The target is an acyl-CoA dehydrogenase C-terminal domain-containing protein from Mycobacterium tuberculosis.

Target sequence: QMCIRDRALTDVQGMAAALTGYLMAAQQDVTSLYKVGLGSVRFLMSVGDLIIGWLLQRQAAVAVAALDAGATGDERSFYEGKVAVASFFAKNFLPLLTSTREVIETLDNDIMELDEAAF

Starting binder: SSLKEILEEIAEDAKEEAKEDDDDILSVQQFEEDGRFYLAVAFVNKGNPVLKFFFVIDDNVKAALVIDGGDTYLIIAEEDDDGNYDVYVFDLN

Folding the sequences together gives this model.
């Protein structure tokens, strides 16, 4: 669980490093800037997911404290839901960032080099 | 105001800020996916490549990820009920 969120952070750091490398390389080869554009959407969505995971974990920490303090009835169900949603998101969404990182790290410009006749 | 109007306003503000700083804007991209707004700005500041990403997660949570040369920061601003912001800065290097 903690390893999943740590991996997602490491993946975002790797994506940021890759985009930085492409942007810096654009100083020598302007076509490297295409890779920044090709990777930006997936990177932005990945960072958004990391942020949501962080917010949900904070809510789950509050919920755990309330459950430990003896929340009952509807209040207990509410807090149990917060813990469950945070865990579900971390297990089902955050691991996908690893594959996104691999895509970003291996971008090429093939699609940008197509002749207009191919469209 | 609609989400599209909010996105357009943020994009115009980013362009005006870059122009005031005499930065060379390389690209401005905005999009909405899964109910989240994203704005990406790439520019060169005095020969230094910079990427800024702005996020509107919900009514009370906004964020920015800034890549400035070799430094990467994630900034998260959370608005409380009084209109004050709690700001968190993460060094991702």

Every structure and binding effect here comes from computation, and none has been measured.

In the first trial, I67K/I76R is predicted to be strongly unfavorable for binding. The binder's I67 lies against target A16 and T20, and its I76 against target I51 and W54. With the edits, no reliable pose emerges, plausibly because both put a charge where greasy side chains meet. We keep the starting design as the running best.

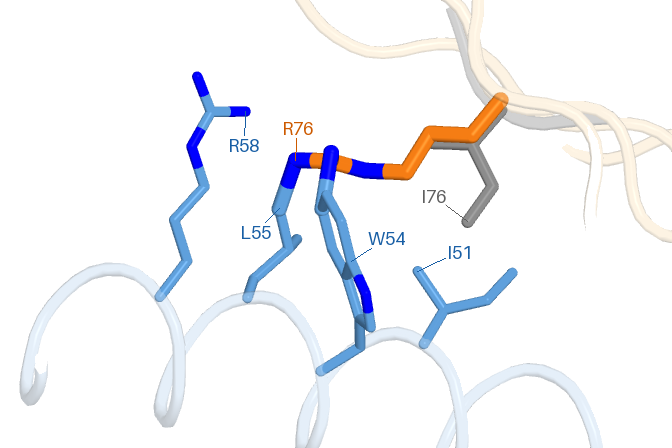
I76R beside target I51, W54, L55 and R58, with the old side chain gray, the new one orange and the target blue. Only one of the repeated predictions is pictured each time, with dashes for its possible hydrogen bonds; the discussion ignores those that don't recur across predictions.

Against the running best, E78R/L92N is predicted to make a far poorer binder. Binder E78 forms a salt bridge with target R58, while binder L92 rests on target L9 and hydrogen-bonds through its backbone to Q13. The variant cannot be placed confidently. Arginine facing arginine should repel, and asparagine is a poor substitute for leucine's hydrocarbon.

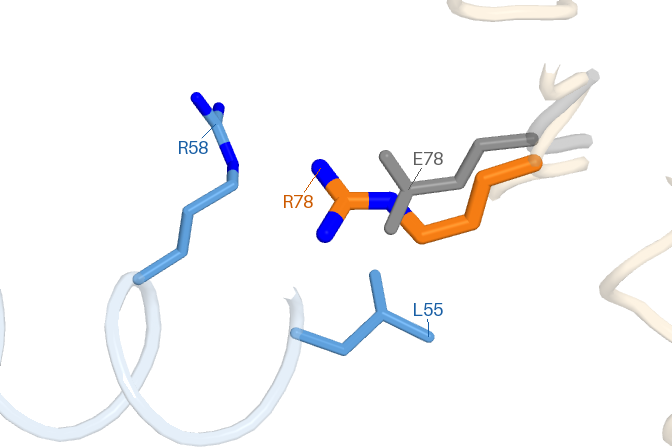
E78R with target L55 and R58.

After G47M/E78Q, we expect a large loss in affinity. The binder's loop residue G47 only grazes target Q27, and E78 supplies the charge opposite target R58. Again the pose is uncertain. Glutamine cannot make that salt bridge, but replacing a flexible loop glycine could also hurt.

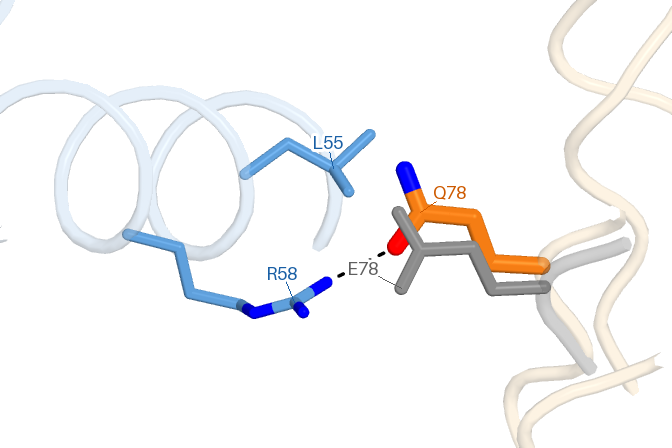
E78Q with target L55 and R58.

The variant L92P gives a large predicted affinity loss, with no dependable pose. Here a lone edit is responsible. Proline restricts the backbone, lacks an amide hydrogen and has less reach than leucine, so it may spoil both the hydrogen bond to target Q13 and the contact with L9.

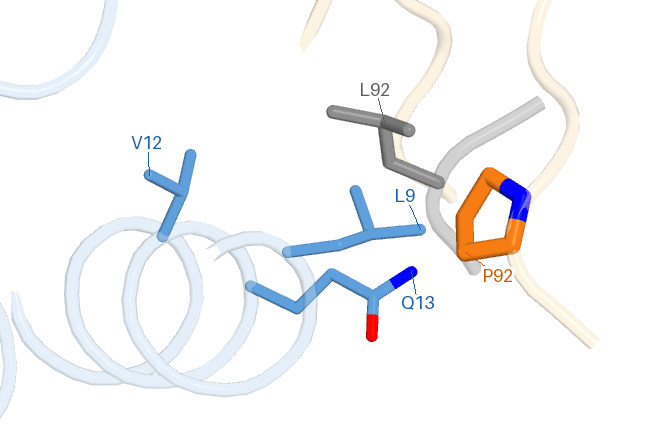
L92P with target L9, V12 and Q13.

Q29M/E78D is modelled as unfavorable for binding. Binder Q29 skims target G37 and S40, whereas methionine settles against S40 and V41. Aspartate keeps the salt bridge to target R58. These contacts look reasonable and do not explain the loss.

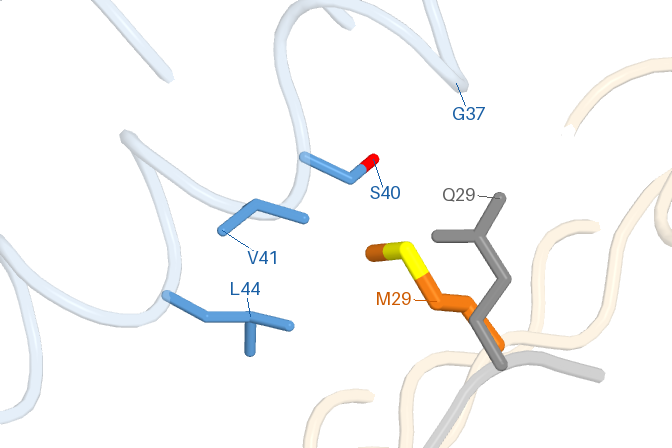
Q29M with target G37, S40, V41 and L44.

Against the running best, L51F/V61W is predicted to bind less well. At binder position 51, phenylalanine keeps target L19 and L23 and adds T20 and V36. At 61, tryptophan keeps target L55 and adds W54. But binder R36, F55 and I67 lose touch with target I52, I51 and T20, respectively. The larger rings may gain their contacts at their neighbors' expense.

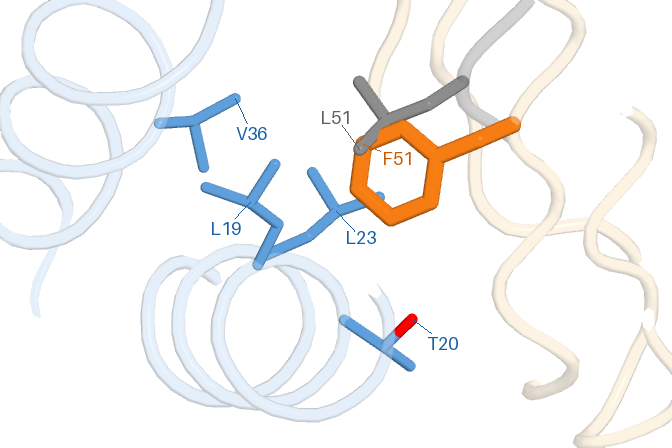
L51F with target L19, T20, L23 and V36.

After L51Y/T72S/E78P, computed affinity falls steeply, and the binder finds no convincing placement. Tyrosine brings bulk and a hydroxyl to where leucine meets target L19 and L23. Proline removes the charge facing target R58 and may disrupt a binder strand. T72 barely reaches target A16, so it seems the least likely culprit.

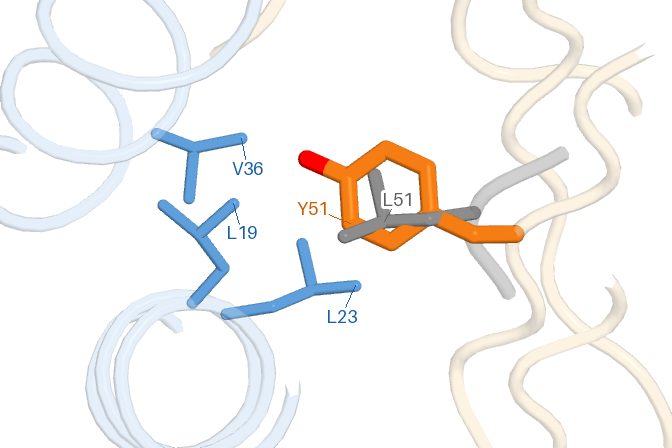
L51Y with target L19, L23 and V36.

The variant D34W/R36K/F55T shows a large predicted loss, and its pose is unresolved. Binder D34 has no stable partner, but R36 pairs with target D49, hydrogen-bonds to the G48 backbone and leans on I52. Lysine keeps the charge with fewer ways to hydrogen-bond. Threonine, meanwhile, offers much less than F55 to cover target L44, V47 and I51.

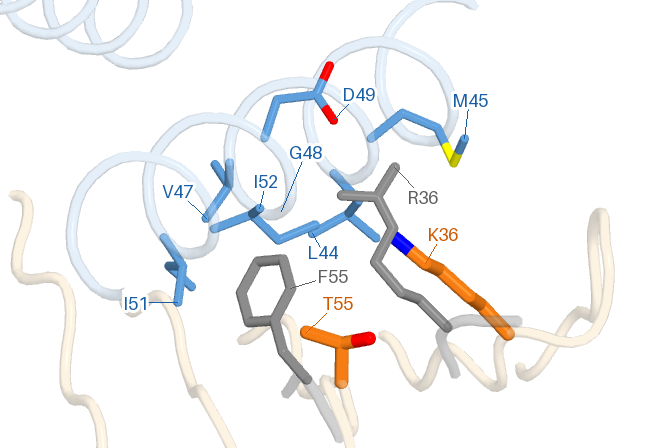
F55T and R36K with target L44, V47, G48, D49, I51 and I52.

E78D alone is predicted to be about neutral for binding. The shorter acid still reaches target R58, and binder Y88 now touches that arginine too. This suggests that either acid serves, and that the earlier loss with Q29M/E78D involves the methionine. The starting design remains the running best.

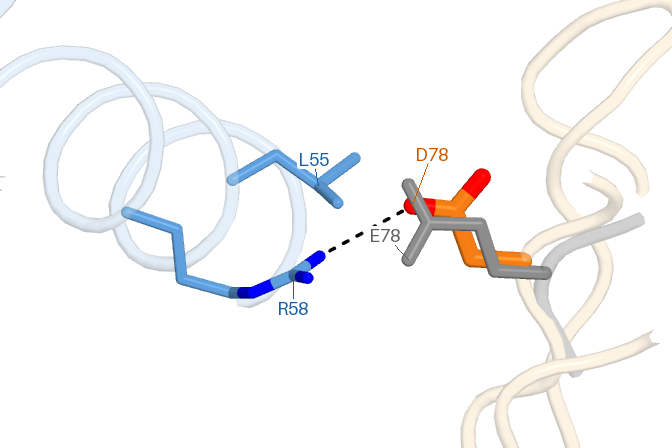
E78D with target L55 and R58.

Against the running best, F53A/I67G is predicted to leave a poorer binder, with no trustworthy pose. Binder F53 covers target F43 and L44, and I67 covers A16 and T20. Trimming both probably leaves hollows, and glycine may also loosen its strand.

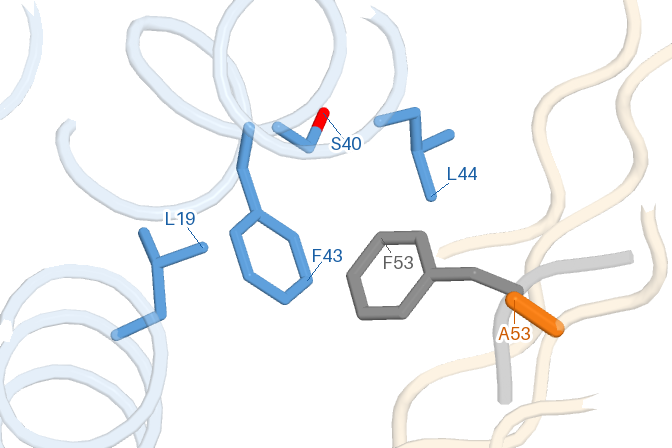
F53A with target L19, S40, F43 and L44.

After P49R/I76M, the model expects a loss in affinity. Binder P49 touches target L23 and M24, but arginine keeps only L23. Binder I76 touches target I51 and W54, but methionine keeps only W54. Binder Y38 also leaves target M45, so thinner hydrophobic packing is a reasonable explanation.

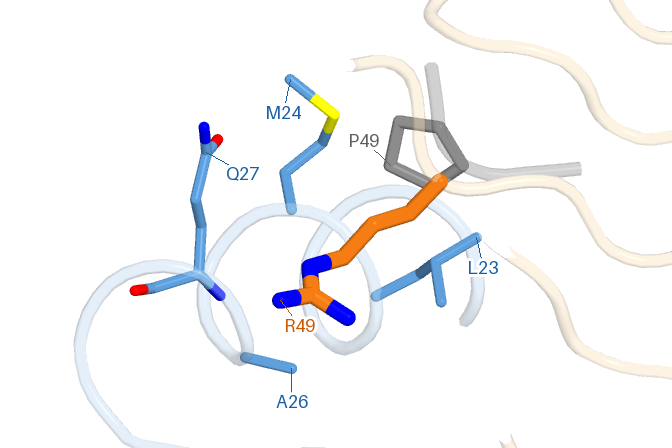
P49R with target L23, M24, A26 and Q27.

The variant E33R/D58N gives a predicted affinity gain, and we carry both edits forward. Binder position 33 lies against target M45 before and after, and 58 has no lasting contact either way. Elsewhere, contacts are both gained and lost. The edits make the acidic binder less negative, which might help near target D49, but the contacts establish no cause.

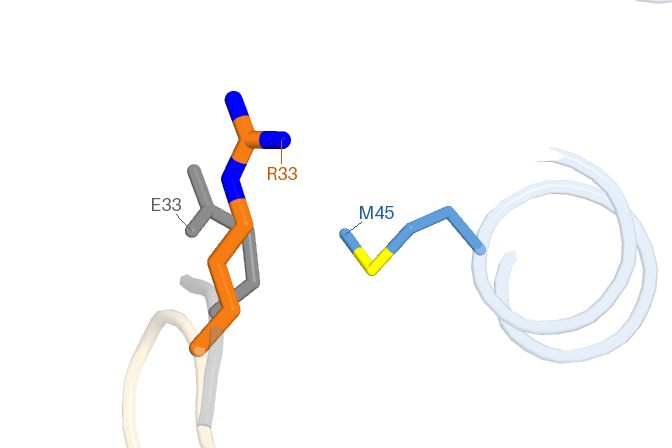
E33R with target M45.

Y38L/F53L/F55M is computed to be unfavorable for binding. At binder position 38, leucine keeps target L44 but gives up M45. L53 still meets target F43 and L44, and M55 still meets L44 and V47. With all these aromatic rings gone at once, the binder may fill the space around target L44 less fully.

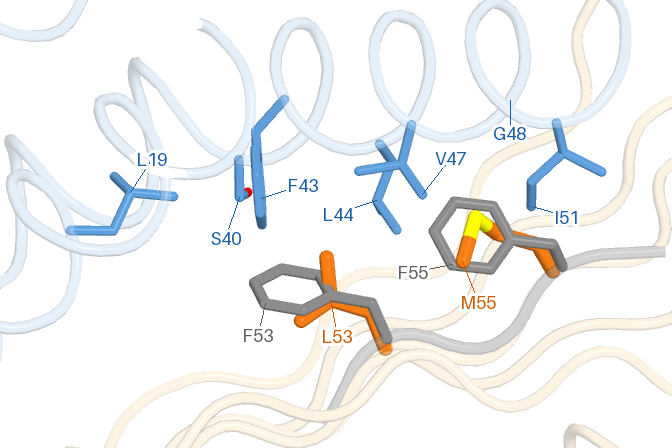
F55M and F53L with target L19, S40, F43, L44 and V47.

Against the running best, D21E/N48Q is predicted to make a better binder, and both edits stay. Each lengthens a side chain by one carbon. Binder position 21 remains without a steady partner, while Q48 now just brushes target M24. Glutamate may suit the binder's helix better than aspartate, but the contacts say little about this gain.

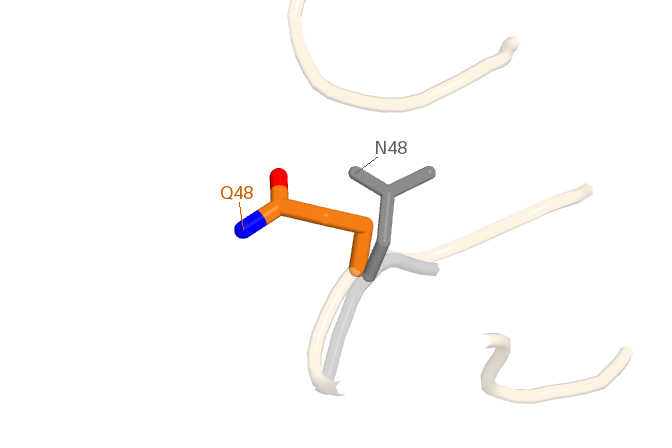
N48Q, with no target residue close enough to draw.

After F55I, the binder shows a predicted gain in affinity, and we keep the edit. Isoleucine holds on to target L44 and V47 and lets go of I51, as does binder L74, while binder F53 picks up target L19. Isoleucine favors strands, and its compact shape may let the sheet seat better. Threonine is also branched, but polar, and methionine is greasy but unbranched, though neither was tried alone.

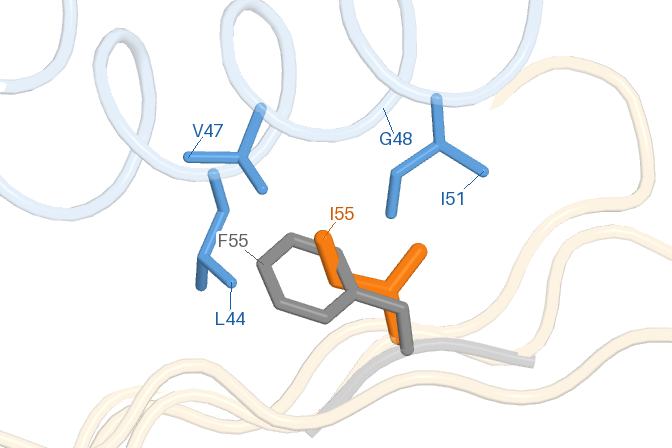
F55I with target L44, V47, G48 and I51.

The variant F53H/I57S brings a large predicted loss, and no clear pose. Binder F53 sits against target L19, F43 and L44, and I57 lightly touches G48, I51 and I52. Both replacements are more polar, and these surroundings probably offer little to repay the water they must shed.

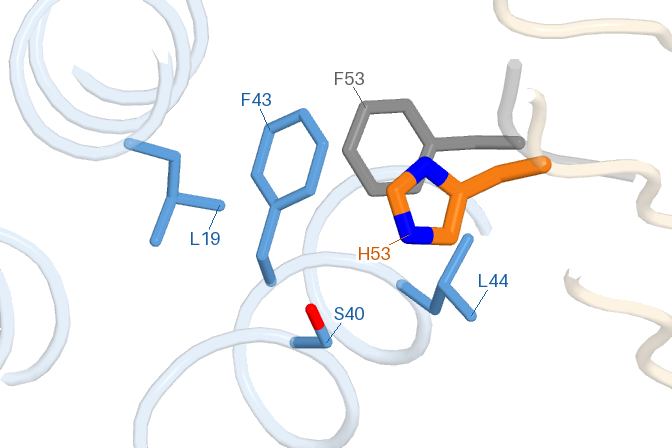
F53H with target L19, S40, F43 and L44.

F31S/I57V is predicted to be unfavorable for binding. Binder F31 spans target V41, L44 and M45, whereas serine reaches only V41. V57 actually nestles closer to target I51 and I52, but binder I55 and L65 both lose target V47. The missing ring is the likelier cause, though these edits are not separated.

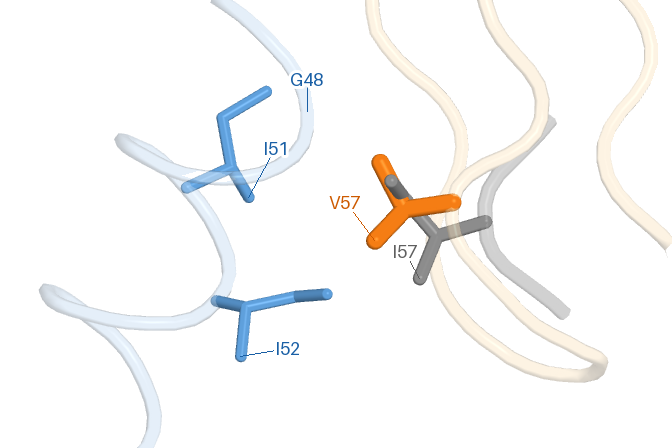
I57V with target G48, I51 and I52.

Against the running best, A14S/A42L/P49Y is predicted to improve the binder, and all three edits are carried forward. Binder position 14 has no steady contact either way. At 42, alanine's contact with target L23 gives way to leucine's with L33. P49, by now against target T20 and M24, becomes a tyrosine lying across L23, A26, Q27 and L33. Binder I25 and S27 lose contacts in this area, so the larger side chains appear to take over the patch, perhaps covering it better.

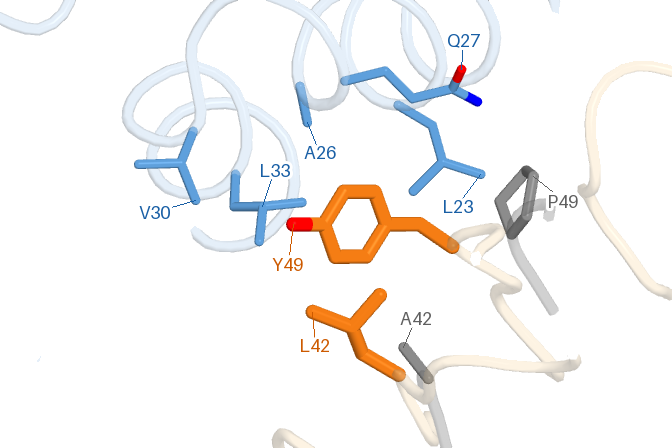
P49Y and A42L with target L23, A26, Q27, V30 and L33, the old binder laid onto the new pose.

After F53V/F90H, we expect a large loss in affinity. At binder position 53, valine keeps target F43 and L44 and trades S40 for V47, while H90 still meets target W54. But the whole pose shifts, and binder F31, L42 and Y49 lose target L44, L33 and L23, respectively. The phenylalanines may help set how the binder sits.

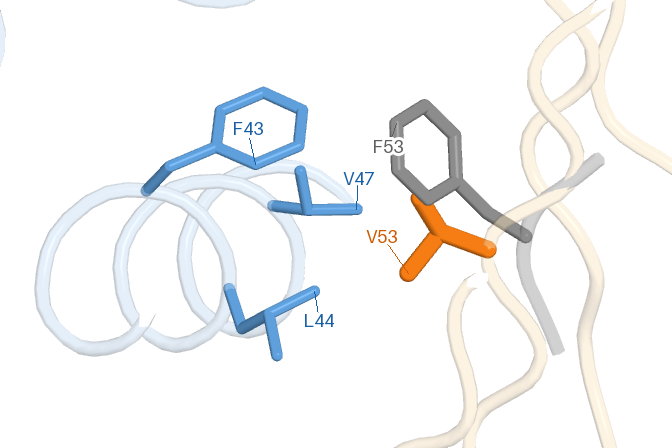
F53V with target F43, L44 and V47, the old binder laid onto the new pose.

The best design overall therefore carries A14S/D21E/E33R/A42L/N48Q/P49Y/F55I/D58N. It is predicted to bind far better than the start, with a confidently modelled interface.

Final binder: SSLKEILEEIAEDSKEEAKEEDDDILSVQQFERDGRFYLAVLFVNKGQYVLKFFIVINDNVKAALVIDGGDTYLIIAEEDDDGNYDVYVFDLN

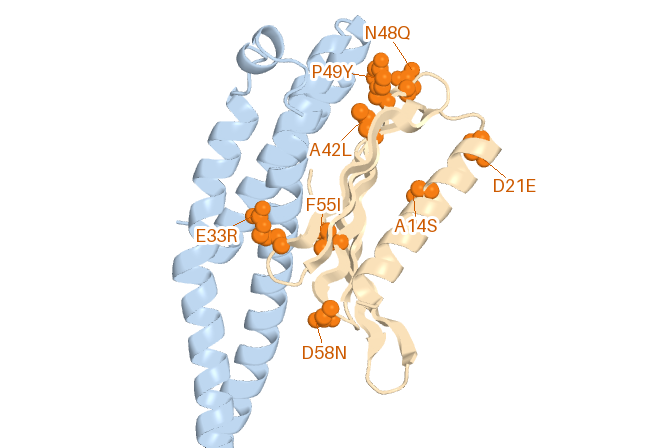
The final complex, target pale blue and binder pale orange, with side chains that differ from the start as orange spheres.

So what does this target want? The predictions favor a hydrophobic sheet laid across its helices. Binder F31, Y38 and F53 put aromatic rings around target L44, and compact I55 meets L44 and V47. Binder I57, L74 and I76 cover target I51, while Y88 and F90 rest on W54. Binder L42, Y49 and L51 share the patch around target L23 and L33, and I67 covers A16 through T20.

The favored polar partners are binder R36 opposite target D49, and an acid at 78 opposite R58. In the final model, binder Q48 also hydrogen-bonds to target Q27 and the D91 backbone to Q13, with L92 against target V12.

The predictions argue against proline at 92 and, less directly because those edits came in groups, against losing the acid at 78, shrinking F31 or F53, enlarging 51 and 61, or putting polar or charged side chains at 53, 55, 57, 67 and 76. They favor a good fit over simply more contact.